The target is a bacterial MoaD/ThiS family protein.

Target sequence: MNDTVDQTVEVKVELFGRARIAADRREVTVVVPNRAGARDVAAALLESCPELEGLAVLEDGSGLLESYTLNLNGTTFIGESPVPIEPGDTLLLFSSQAGG

Starting antibody Fv, numbered sequentially along each chain: VH: QVQLQQSDAELVKPGASVKISCKASGYIFTIYLMHWVKQKPEQGLEWIGYIYPDDGYTKYNEKFKGKATLTADKSSSTAYMQLNSLTSEDSAVYFCKMDSLYYWGQGTTLTVSS VL: DIVMTQSQKFMSTSLGNRVSVTCKASQNIDDELAWFQQKPGQSPKTLIYSASTRHSGVPDRFTGSGSGTDFTLTINNVQSEDLAEYFCQQDLTLPWTFGGGTKLEIK

The two are predicted to dock like this:
């Protein structure tokens, strides 16, 4: 049984599109709770990569801009509900731009 | 499977221009940046620049500004690099390369001969 | 620009041996280092990315190690098809910069 309240994990976030361009890096490493939702990742991104402020991450760090999405390992979209994040996982940050 | 197929070798005269193509298949062309790299035997490898095919945004190594122009055609999933005002120093093999997934095109040999 | 140095331009070995190709970055690049293999007239083939992660289809005898500024590509049990030139590349920041290459030959 795990009784630790705020366990964290380092995870790589691969950047796509304009986020990739703005950061001038293919990926960044962030520290998130071991159960994280989009808000947690956004806050961690702003801390590690302030170039994303007002682009992929809201200026106050409270979430992602509506046009951006997070995906875990290419298999699971990360929304408001936290999901388990394990060491070795990769998050994908890309634009959800589409006509729908 | 991912494939980057480049145009054939070119033999051109000094002062001319050339346009090298890189046709992508096996993935969604607009998701990834497309990079271009120059290779000369004695000088090794040099990064030229990239294009974001979705909107045409480009970034260039300062050494290649004015020499190289990058474009992309989304409908054909093809990236292009135009090299202007060619000199013998431009003789090299040129590669396209995806930003991620780590695939390279087969290379296009350019020979500038007086 | 980050300068990538491969001090060994030429290496000679025998089939079945272990060889190590080294690469040094002029500043800390964390683990943002790739290794690729190139044979004459062929496209580069990525072997290792993120310093130690093998690319799809790359045999286990290729291993990458190191972080920060000092990196090593190790080829165990060298095979005839491993005769090639090996380059390192940092992909932490643009411009991407490359090592000068190491040519591997068999006696």
């Amino acid at each position: 049984m795990n009784d630790t309240v705020d366990q964290t994990v380092e995870v790589k976030v691969e950047l796509f599109g304009r986020a990739r361009i703005a950061a001038d890096r293919r990926e960044v490493t962030v520290v998130v709770p071991n159960r994280a939702g989009a808000r947690d990742v956004a806050a961690a991104l702003l801390e590690s990569c302030p170039e994303l402020e007002g682009l992929a991450v809201l200026e106050d760090g409270s979430g992602l801009l509506e046009s951006y999405t997070l995906n875990l390992n290419g298999t699971t979209f990360i929304g408001e509900s936290p999901v388990p994040i394990e060491p070795g996982d990769t998050l994908l940050l890309f634009s959800s731009q589409a006509g729908g | 499977q991912v494939q980057l197929q480049q145009s054939d070798a070119e033999l051109v005269k000094p002062g001319a221009s050339v346009k090298i193509s890189c046709k992508a298949s096996g993935y969604i062309f607009t998701i990834y940046l497309m990079h271009w790299v120059k290779q000369k035997p004695e000088q090794g490898l040099e990064w030229i620049g990239y294009i974001y095919p979705d909107d045409g945004y480009t970034k260039y190594n300062e050494k290649f500004k004015g020499k190289a122009t990058l474009t992309a055609d989304k409908s054909s999933s093809t990236a292009y690099m135009q090299l202007n005002s060619l000199t013998s120093e431009d003789s090299a093999v040129y590669f396209c390369k995806m930003d991620s997934l780590y695939y390279w095109g087969q290379g296009t040999t350019l020979t500038v001969s007086s | 620009d980050i300068v990538m140095t491969q001090s060994q331009k030429f290496m000679s070995t025998s089939l079945g041996n272990r060889v190590s190709v080294t690469c040094k970055a002029s500043q800390n690049i964390d683990d943002e280092l790739a290794w690729f293999q190139q044979k004459p007239g062929q496209s580069p083939k990525t072997l290792i990315y993120s310093a130690s992660t093998r690319h799809s289809g790359v045999p286990d005898r290729f291993t990458g190690s190191g972080s920060g500024t000092d990196f090593t590509l190790t080829i165990n049990n060298v095979q005839s098809e491993d005769l090639a030139e090996y380059f390192c590349q940092q992909d932490l920041t643009l411009p991407w910069t490359f090592g000068g290459g190491t040519k591997l030959e068999i006696k």

All structures were predicted, and each outcome reflects a computed score for the modelled interface rather than a measurement.

## Design 1

Heavy Y50N and K59S, with light D31Y and L94P, greatly reduced predicted binding relative to the starting design, which remained the reference. The variant could not be placed reliably. In the reference, heavy Y50 lay against target I21, heavy K59 formed a salt bridge with target D24, and light D31 formed one with target K12. Removing a ring and both charges probably cost too much at once.

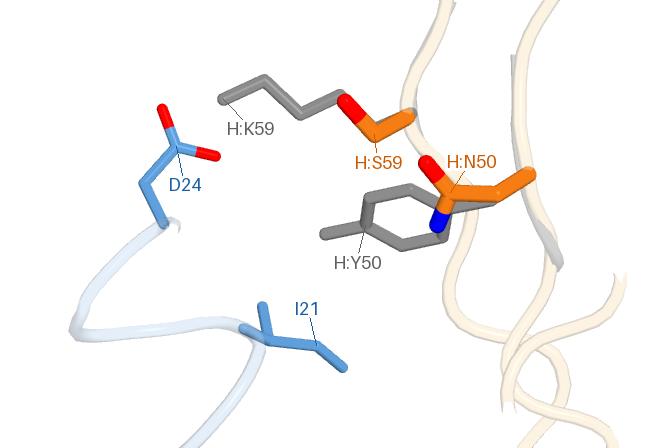
Heavy K59S and Y50N are overlaid on the reference pose near target I21 and D24, with old side chains gray, new ones orange and target residues blue. Here and below, any dashes link polar atoms that lie close in one sampled model; the description keeps to bonds found in a majority of the models.

## Design 2

With heavy Y57F and light D31K, predicted binding was essentially unchanged, and the reference was kept. Heavy F57 covered target R18 and I21 as the tyrosine had, suggesting that the hydroxyl was dispensable. Light K31 gave up the salt bridge to target K12 but also ended a likely repulsion with target E27, so these effects may have cancelled. Light E32 lost its bridge to target R26 as well.

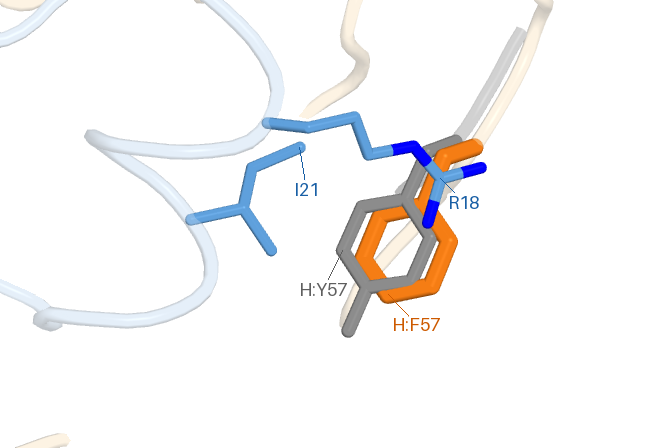
Heavy Y57F is shown with target R18 and I21.

## Design 3

Heavy Y50V and D99Y, combined with light E32Q and S50Y, were predicted to destabilize the complex severely. No dependable pose emerged. Heavy D99 had paired with target R20 and light E32 with target R26, and neither neutral replacement could form a salt bridge. The heavy Y50 ring beside target I21 was also gone, leaving several possible causes.

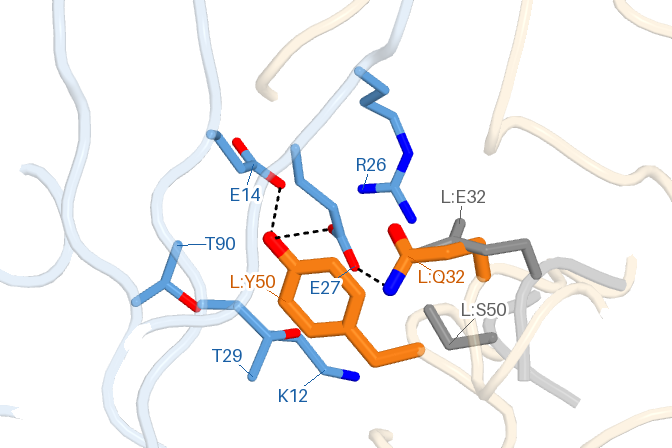
Light E32Q and S50Y appear with target K12, E14, R26 and E27.

## Design 4

After heavy T30I, I31F and Y102H and light E32S, predicted affinity was far lower. The binding position became uncertain, so no new contacts could be assigned. Previously, heavy I31 had rested on target F16, while heavy Y102 and light E32 held target R26 through a hydrogen bond and a salt bridge. Crowding near F16 or a weaker hold on R26 could have contributed.

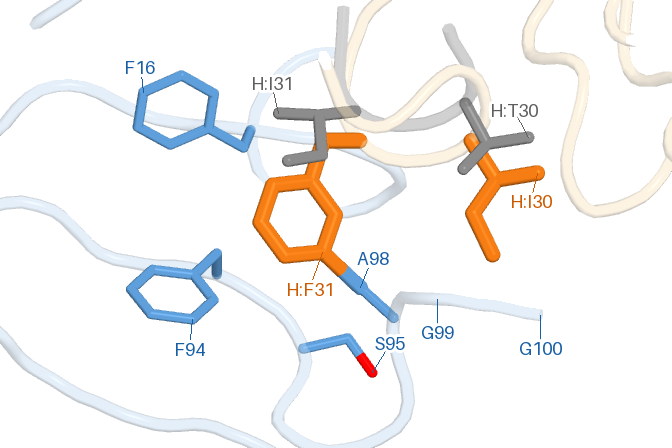
Heavy I31F and T30I are drawn with target F16, F94 and nearby residues.

## Design 5

Light H55F and L94S greatly improved predicted binding, and this design became the reference. Light L94 had only grazed target D24, whereas serine hydrogen-bonded to it through both backbone and side chain. A small hydroxyl group suits a carboxylate better than a leucine does. Light T93 also gained a hydrogen bond to target D24, light W96 settled against it, and light S50 bonded to target E27, although light E32 lost its bridge to target R26. Light position 55 made no lasting target contact with either residue, so L94S was the likelier cause, though it was not tested alone.

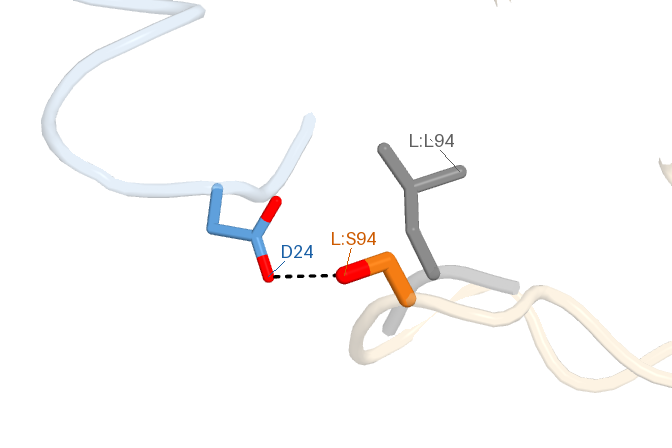
Light L94S is shown beside target D24.

## Design 6

Heavy L33I and Y50P made the modelled interface deteriorate sharply, and Design 5 remained the reference. Both new residues still touched target I21, but the antibody shifted. Heavy I31 and Y32 came away from target F16, and heavy Y52 moved from target I21 to R18. The original leucine and tyrosine may have supplied the shape that seated the heavy chain on this helix.

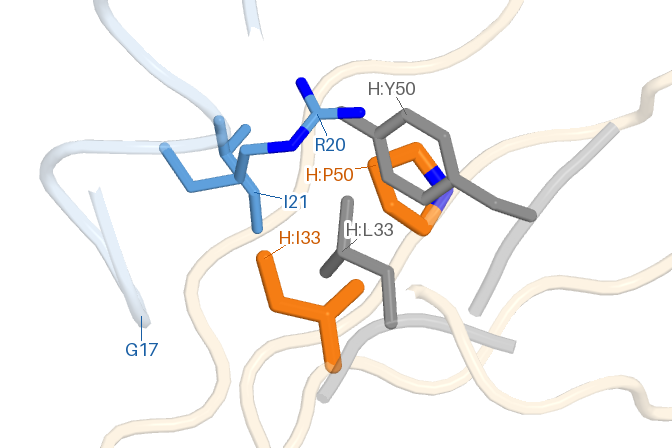
Heavy L33I and Y50P are drawn with target G17, R20 and I21.

## Design 7

The combination of heavy S100N with light E32D, L92R and W96Y was superior by the score, and all four mutations entered the reference. Light Y96 kept the tryptophan's packing against target D24 and added hydrogen bonds to target R20 and to the side chain and backbone of D24. Its hydroxyl plausibly suited this charged patch. Light position 32 switched its salt bridge from target K12 to R25, which light D30 now engaged too. Light R92 lay against target R25 despite their like charges, perhaps offset by those aspartates.

In exchange, the hydrogen bonds from heavy position 100 to target E14 and from light T93 to target D24 disappeared. The gain could not be assigned to any one mutation.

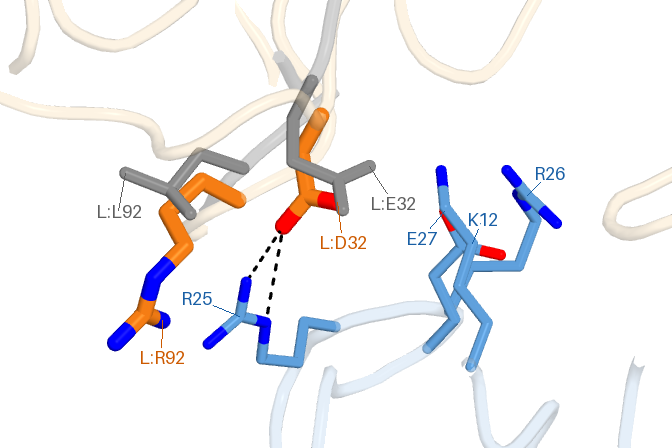
Light E32D and L92R appear with target K12, R25, R26 and E27.

## Design 8

Predicted affinity was much lower with heavy Y50L and light S94V, so Design 7 remained the reference. Valine resembles serine in size but has no hydroxyl, and the hydrogen bonds from light position 94 to target D24 vanished. Heavy L50 still reached target I21, yet the pose moved, taking heavy I31 off target F16 and heavy L33 off target R20. Hydrophobic contact with I21 was apparently not enough to hold the arrangement.

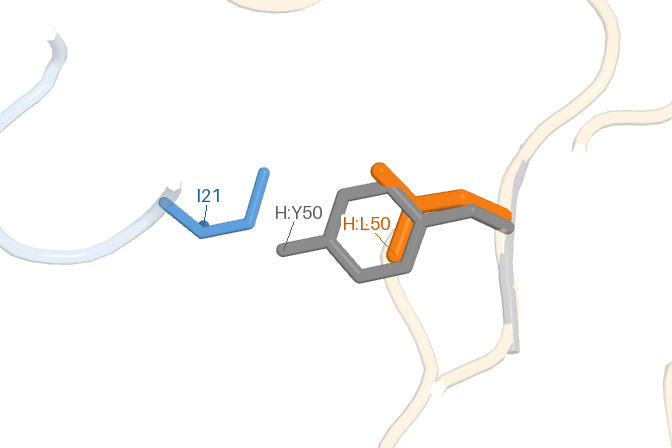
Heavy Y50L is shown near target I21, with the reference antibody overlaid on the new pose.

## Design 9

Heavy N100K and light S50K reduced predicted binding. Both lysines found partners: heavy K100 bonded to the backbone of target L15 and R26, and light K50 replaced a hydrogen bond to target E27 with a salt bridge. However, heavy K100 sat near target R20 and R26, and light K50 near target K12. Light D30 and D32 also lost their bridges to target R25. Repulsion and these losses probably outweighed the new contacts.

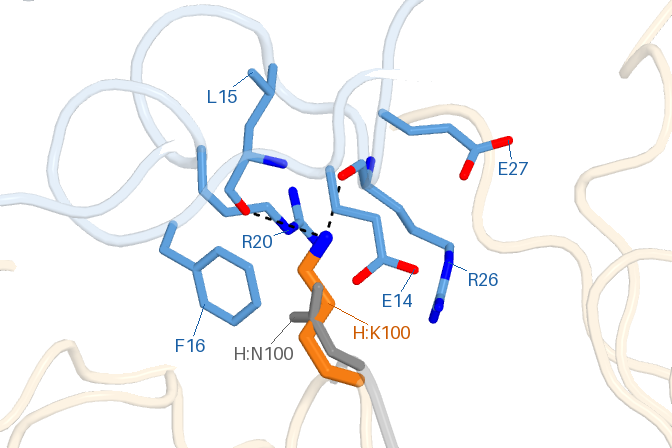
Heavy N100K is drawn with target E14, L15, F16, R20, R26 and E27.

## Design 10

Light D32S, S50R, R92L and Y96K were predicted to destabilize the complex greatly. Light S32 could not keep the salt bridge to target R25, and light L92 made only glancing contact there. Light R50 paired with target E27 but approached the positive R26. Light K96 kept only a bond to the backbone of target D24 and placed its charge near target R20. Extra positive charge again appeared poorly suited to this arginine-rich surface.

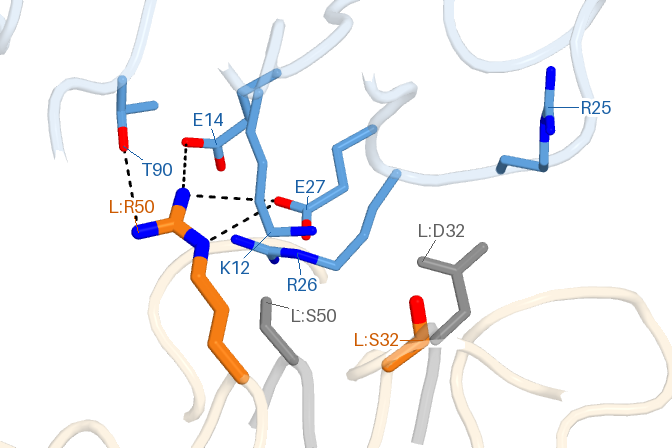
Light S50R and D32S appear with target K12, E14, R25, R26 and E27.

## Design 11

The design carrying heavy Y52E and light D91A was far inferior by the score. It had no reliable placement on the target. Heavy Y52 had covered target G17 and I21, a largely nonpolar spot unlikely to accommodate a carboxylate. Light D91 had formed a salt bridge with target R26, which alanine cannot do. Either loss could have been responsible.

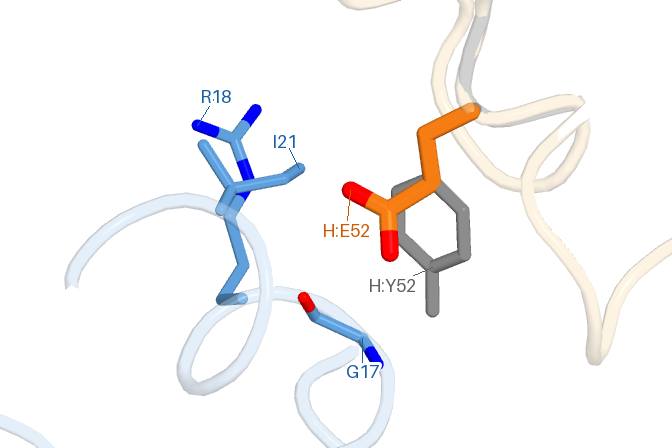
Heavy Y52E is overlaid on the reference pose beside target G17, R18 and I21.

## Design 12

With heavy Y50W and light D30K, the modelled interface deteriorated greatly. Heavy W50 still lay against target I21, so its contacts offered no clear explanation. The charge reversal at light position 30 removed a salt bridge to target R25, and light D32 lost its own bridge as well. Heavy Y102 also stopped packing against target R26. Disruption around these arginines was a plausible cause, although the larger ring could not be ruled out.

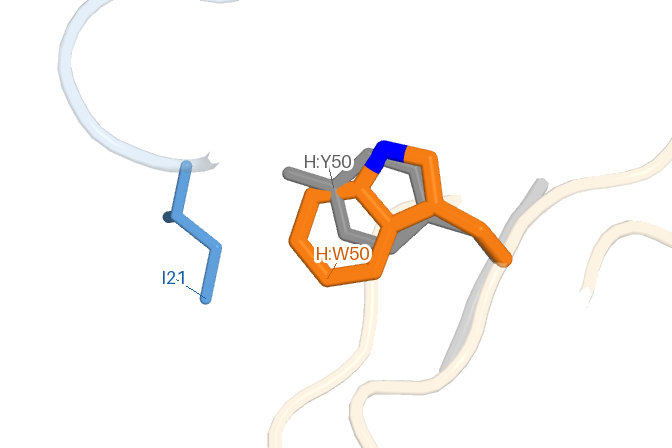
Heavy Y50W is shown against target I21.

## Design 13

Heavy L33F and Y52M, together with light S50Q and T93N, left predicted affinity far lower. The model gave no trustworthy pose. Heavy L33 and Y52 had fitted around target G17, R20 and I21, and a bulkier phenylalanine with a flexible methionine may have spoiled that fit. The mutations also replaced light S50, the hydrogen-bond partner of target E27.

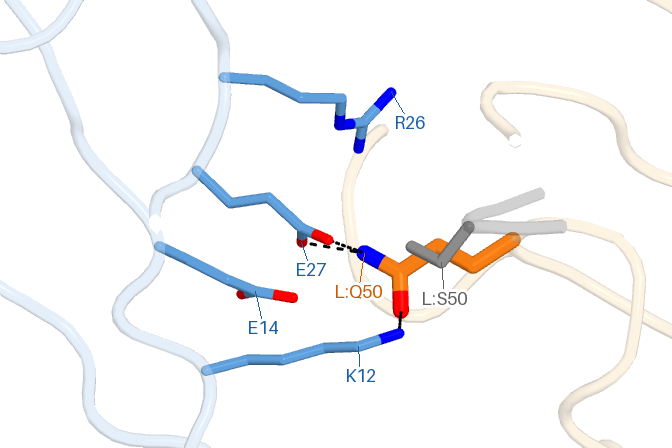
Light S50Q is drawn with target K12, E14, R26 and E27.

## Design 14

Predicted binding was greatly reduced by heavy H35K and D55Q with light D32W and R92Y. The antibody's position was unresolved. The mutations removed the acids that had paired with target R18 (heavy D55) and target R25 (light D32), and put a lysine where heavy H35 had skimmed target R20. Poorer charge matching was a likely factor, as was the added bulk near R25.

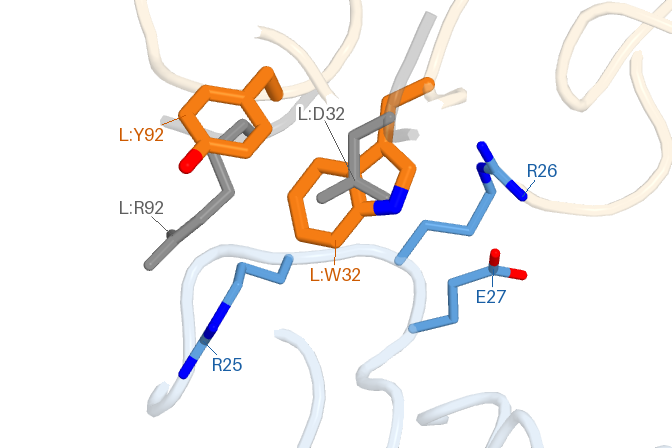
Light D32W and R92Y appear with target R25, R26 and E27.

## Design 15

Heavy H35D and D54T gave a design that was inferior by the score. Heavy H35 had only brushed target R20, and heavy D54 target Q97. Neither replacement made steady contact, so the new aspartate gained no salt bridge to R20. These small contact changes did not explain the decline.

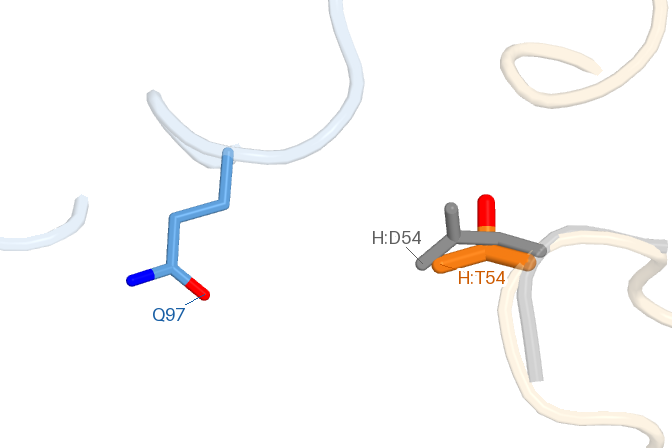
Heavy D54T is shown near target Q97.

## Design 16

Heavy Y32H, L33I and Y52L, with light Y96D, were predicted to destabilize the complex strongly. The heavy chain replacements kept much of the packing on target F16 through I21, although heavy I33 no longer reached I21. Light D96 lost all of the tyrosine's contacts with target R20 and D24, perhaps because it was short and shared the charge of D24. The salt bridges from heavy K59 to target D24 and from light D30 to target R25 also broke. New backbone hydrogen bonds to target G17 and R26 evidently did not compensate.

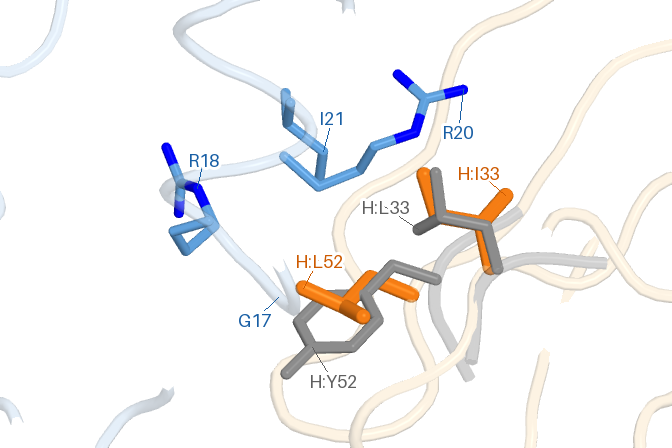
Heavy Y52L and L33I are drawn with target G17, R18, R20 and I21.

## Design 17

Light S94L and Y96W, both returns to the starting residues, made predicted affinity much lower. Light L94 touched target D24 without hydrogen-bonding to it, and light W96 scarcely reached target R20 or D24. Light D30 and D32 also lost their bridges to target R25. This supported the value of the serine and tyrosine as a pair, without separating their contributions.

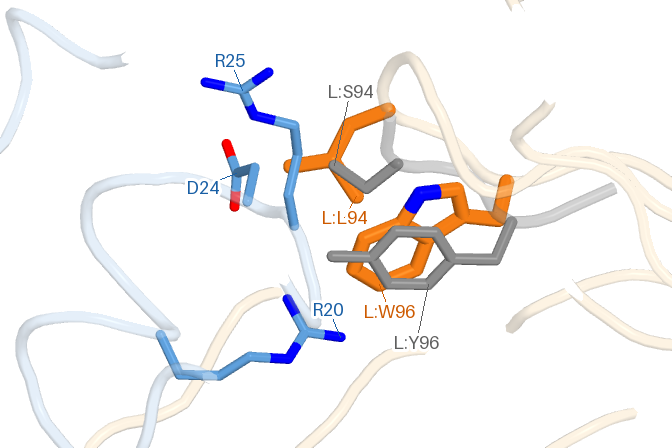
Light Y96W and S94L appear with target R20, D24 and R25.

## The final design and the target's preferences

Design 7 was the best overall, carrying heavy S100N and light E32D, H55F, L92R, L94S and W96Y. Its predicted binding was greatly improved over the starting design, and its interface was modelled with moderate confidence.

Final sequence: VH: QVQLQQSDAELVKPGASVKISCKASGYIFTIYLMHWVKQKPEQGLEWIGYIYPDDGYTKYNEKFKGKATLTADKSSSTAYMQLNSLTSEDSAVYFCKMDNLYYWGQGTTLTVSS VL: DIVMTQSQKFMSTSLGNRVSVTCKASQNIDDDLAWFQQKPGQSPKTLIYSASTRFSGVPDRFTGSGSGTDFTLTINNVQSEDLAEYFCQQDRTSPYTFGGGTKLEIK

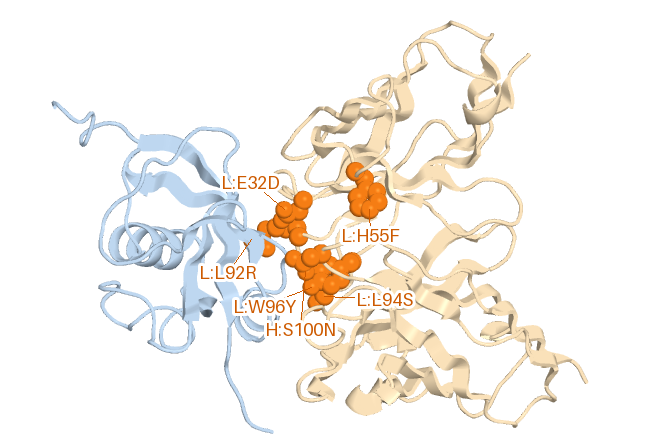
The final complex is shown with the target pale blue, the antibody pale orange and the side chains that differ from the start as orange spheres.

The predictions favored hydrogen-bonding side chains around target D24: a small serine at light 94 and a tyrosine at light 96, alongside the salt bridge from heavy K59. Designs that replaced the serine with a hydrophobic residue, or the tyrosine with a charged one, fared much worse.

They also favored acids facing the target's arginines, with heavy D55 at R18, heavy D99 at R20, light D30 and D32 at R25, and light D91 at R26. Heavy Y102 and light S50 added hydrogen bonds to target R26 and E27. The bridge from light D31 to target K12 appeared more dispensable.

On the nonpolar patch, the preferred arrangement kept heavy I31 and Y32 on target F16, and heavy L33, Y50, Y52 and a ring at heavy 57 around target I21. Every design that changed heavy 33, 50 or 52 was far inferior, though always with other mutations present. The predictions argued against reshaping that cluster, removing the acids paired with the arginines, or adding positive charge at heavy 100 and light 50, even where it formed new contacts.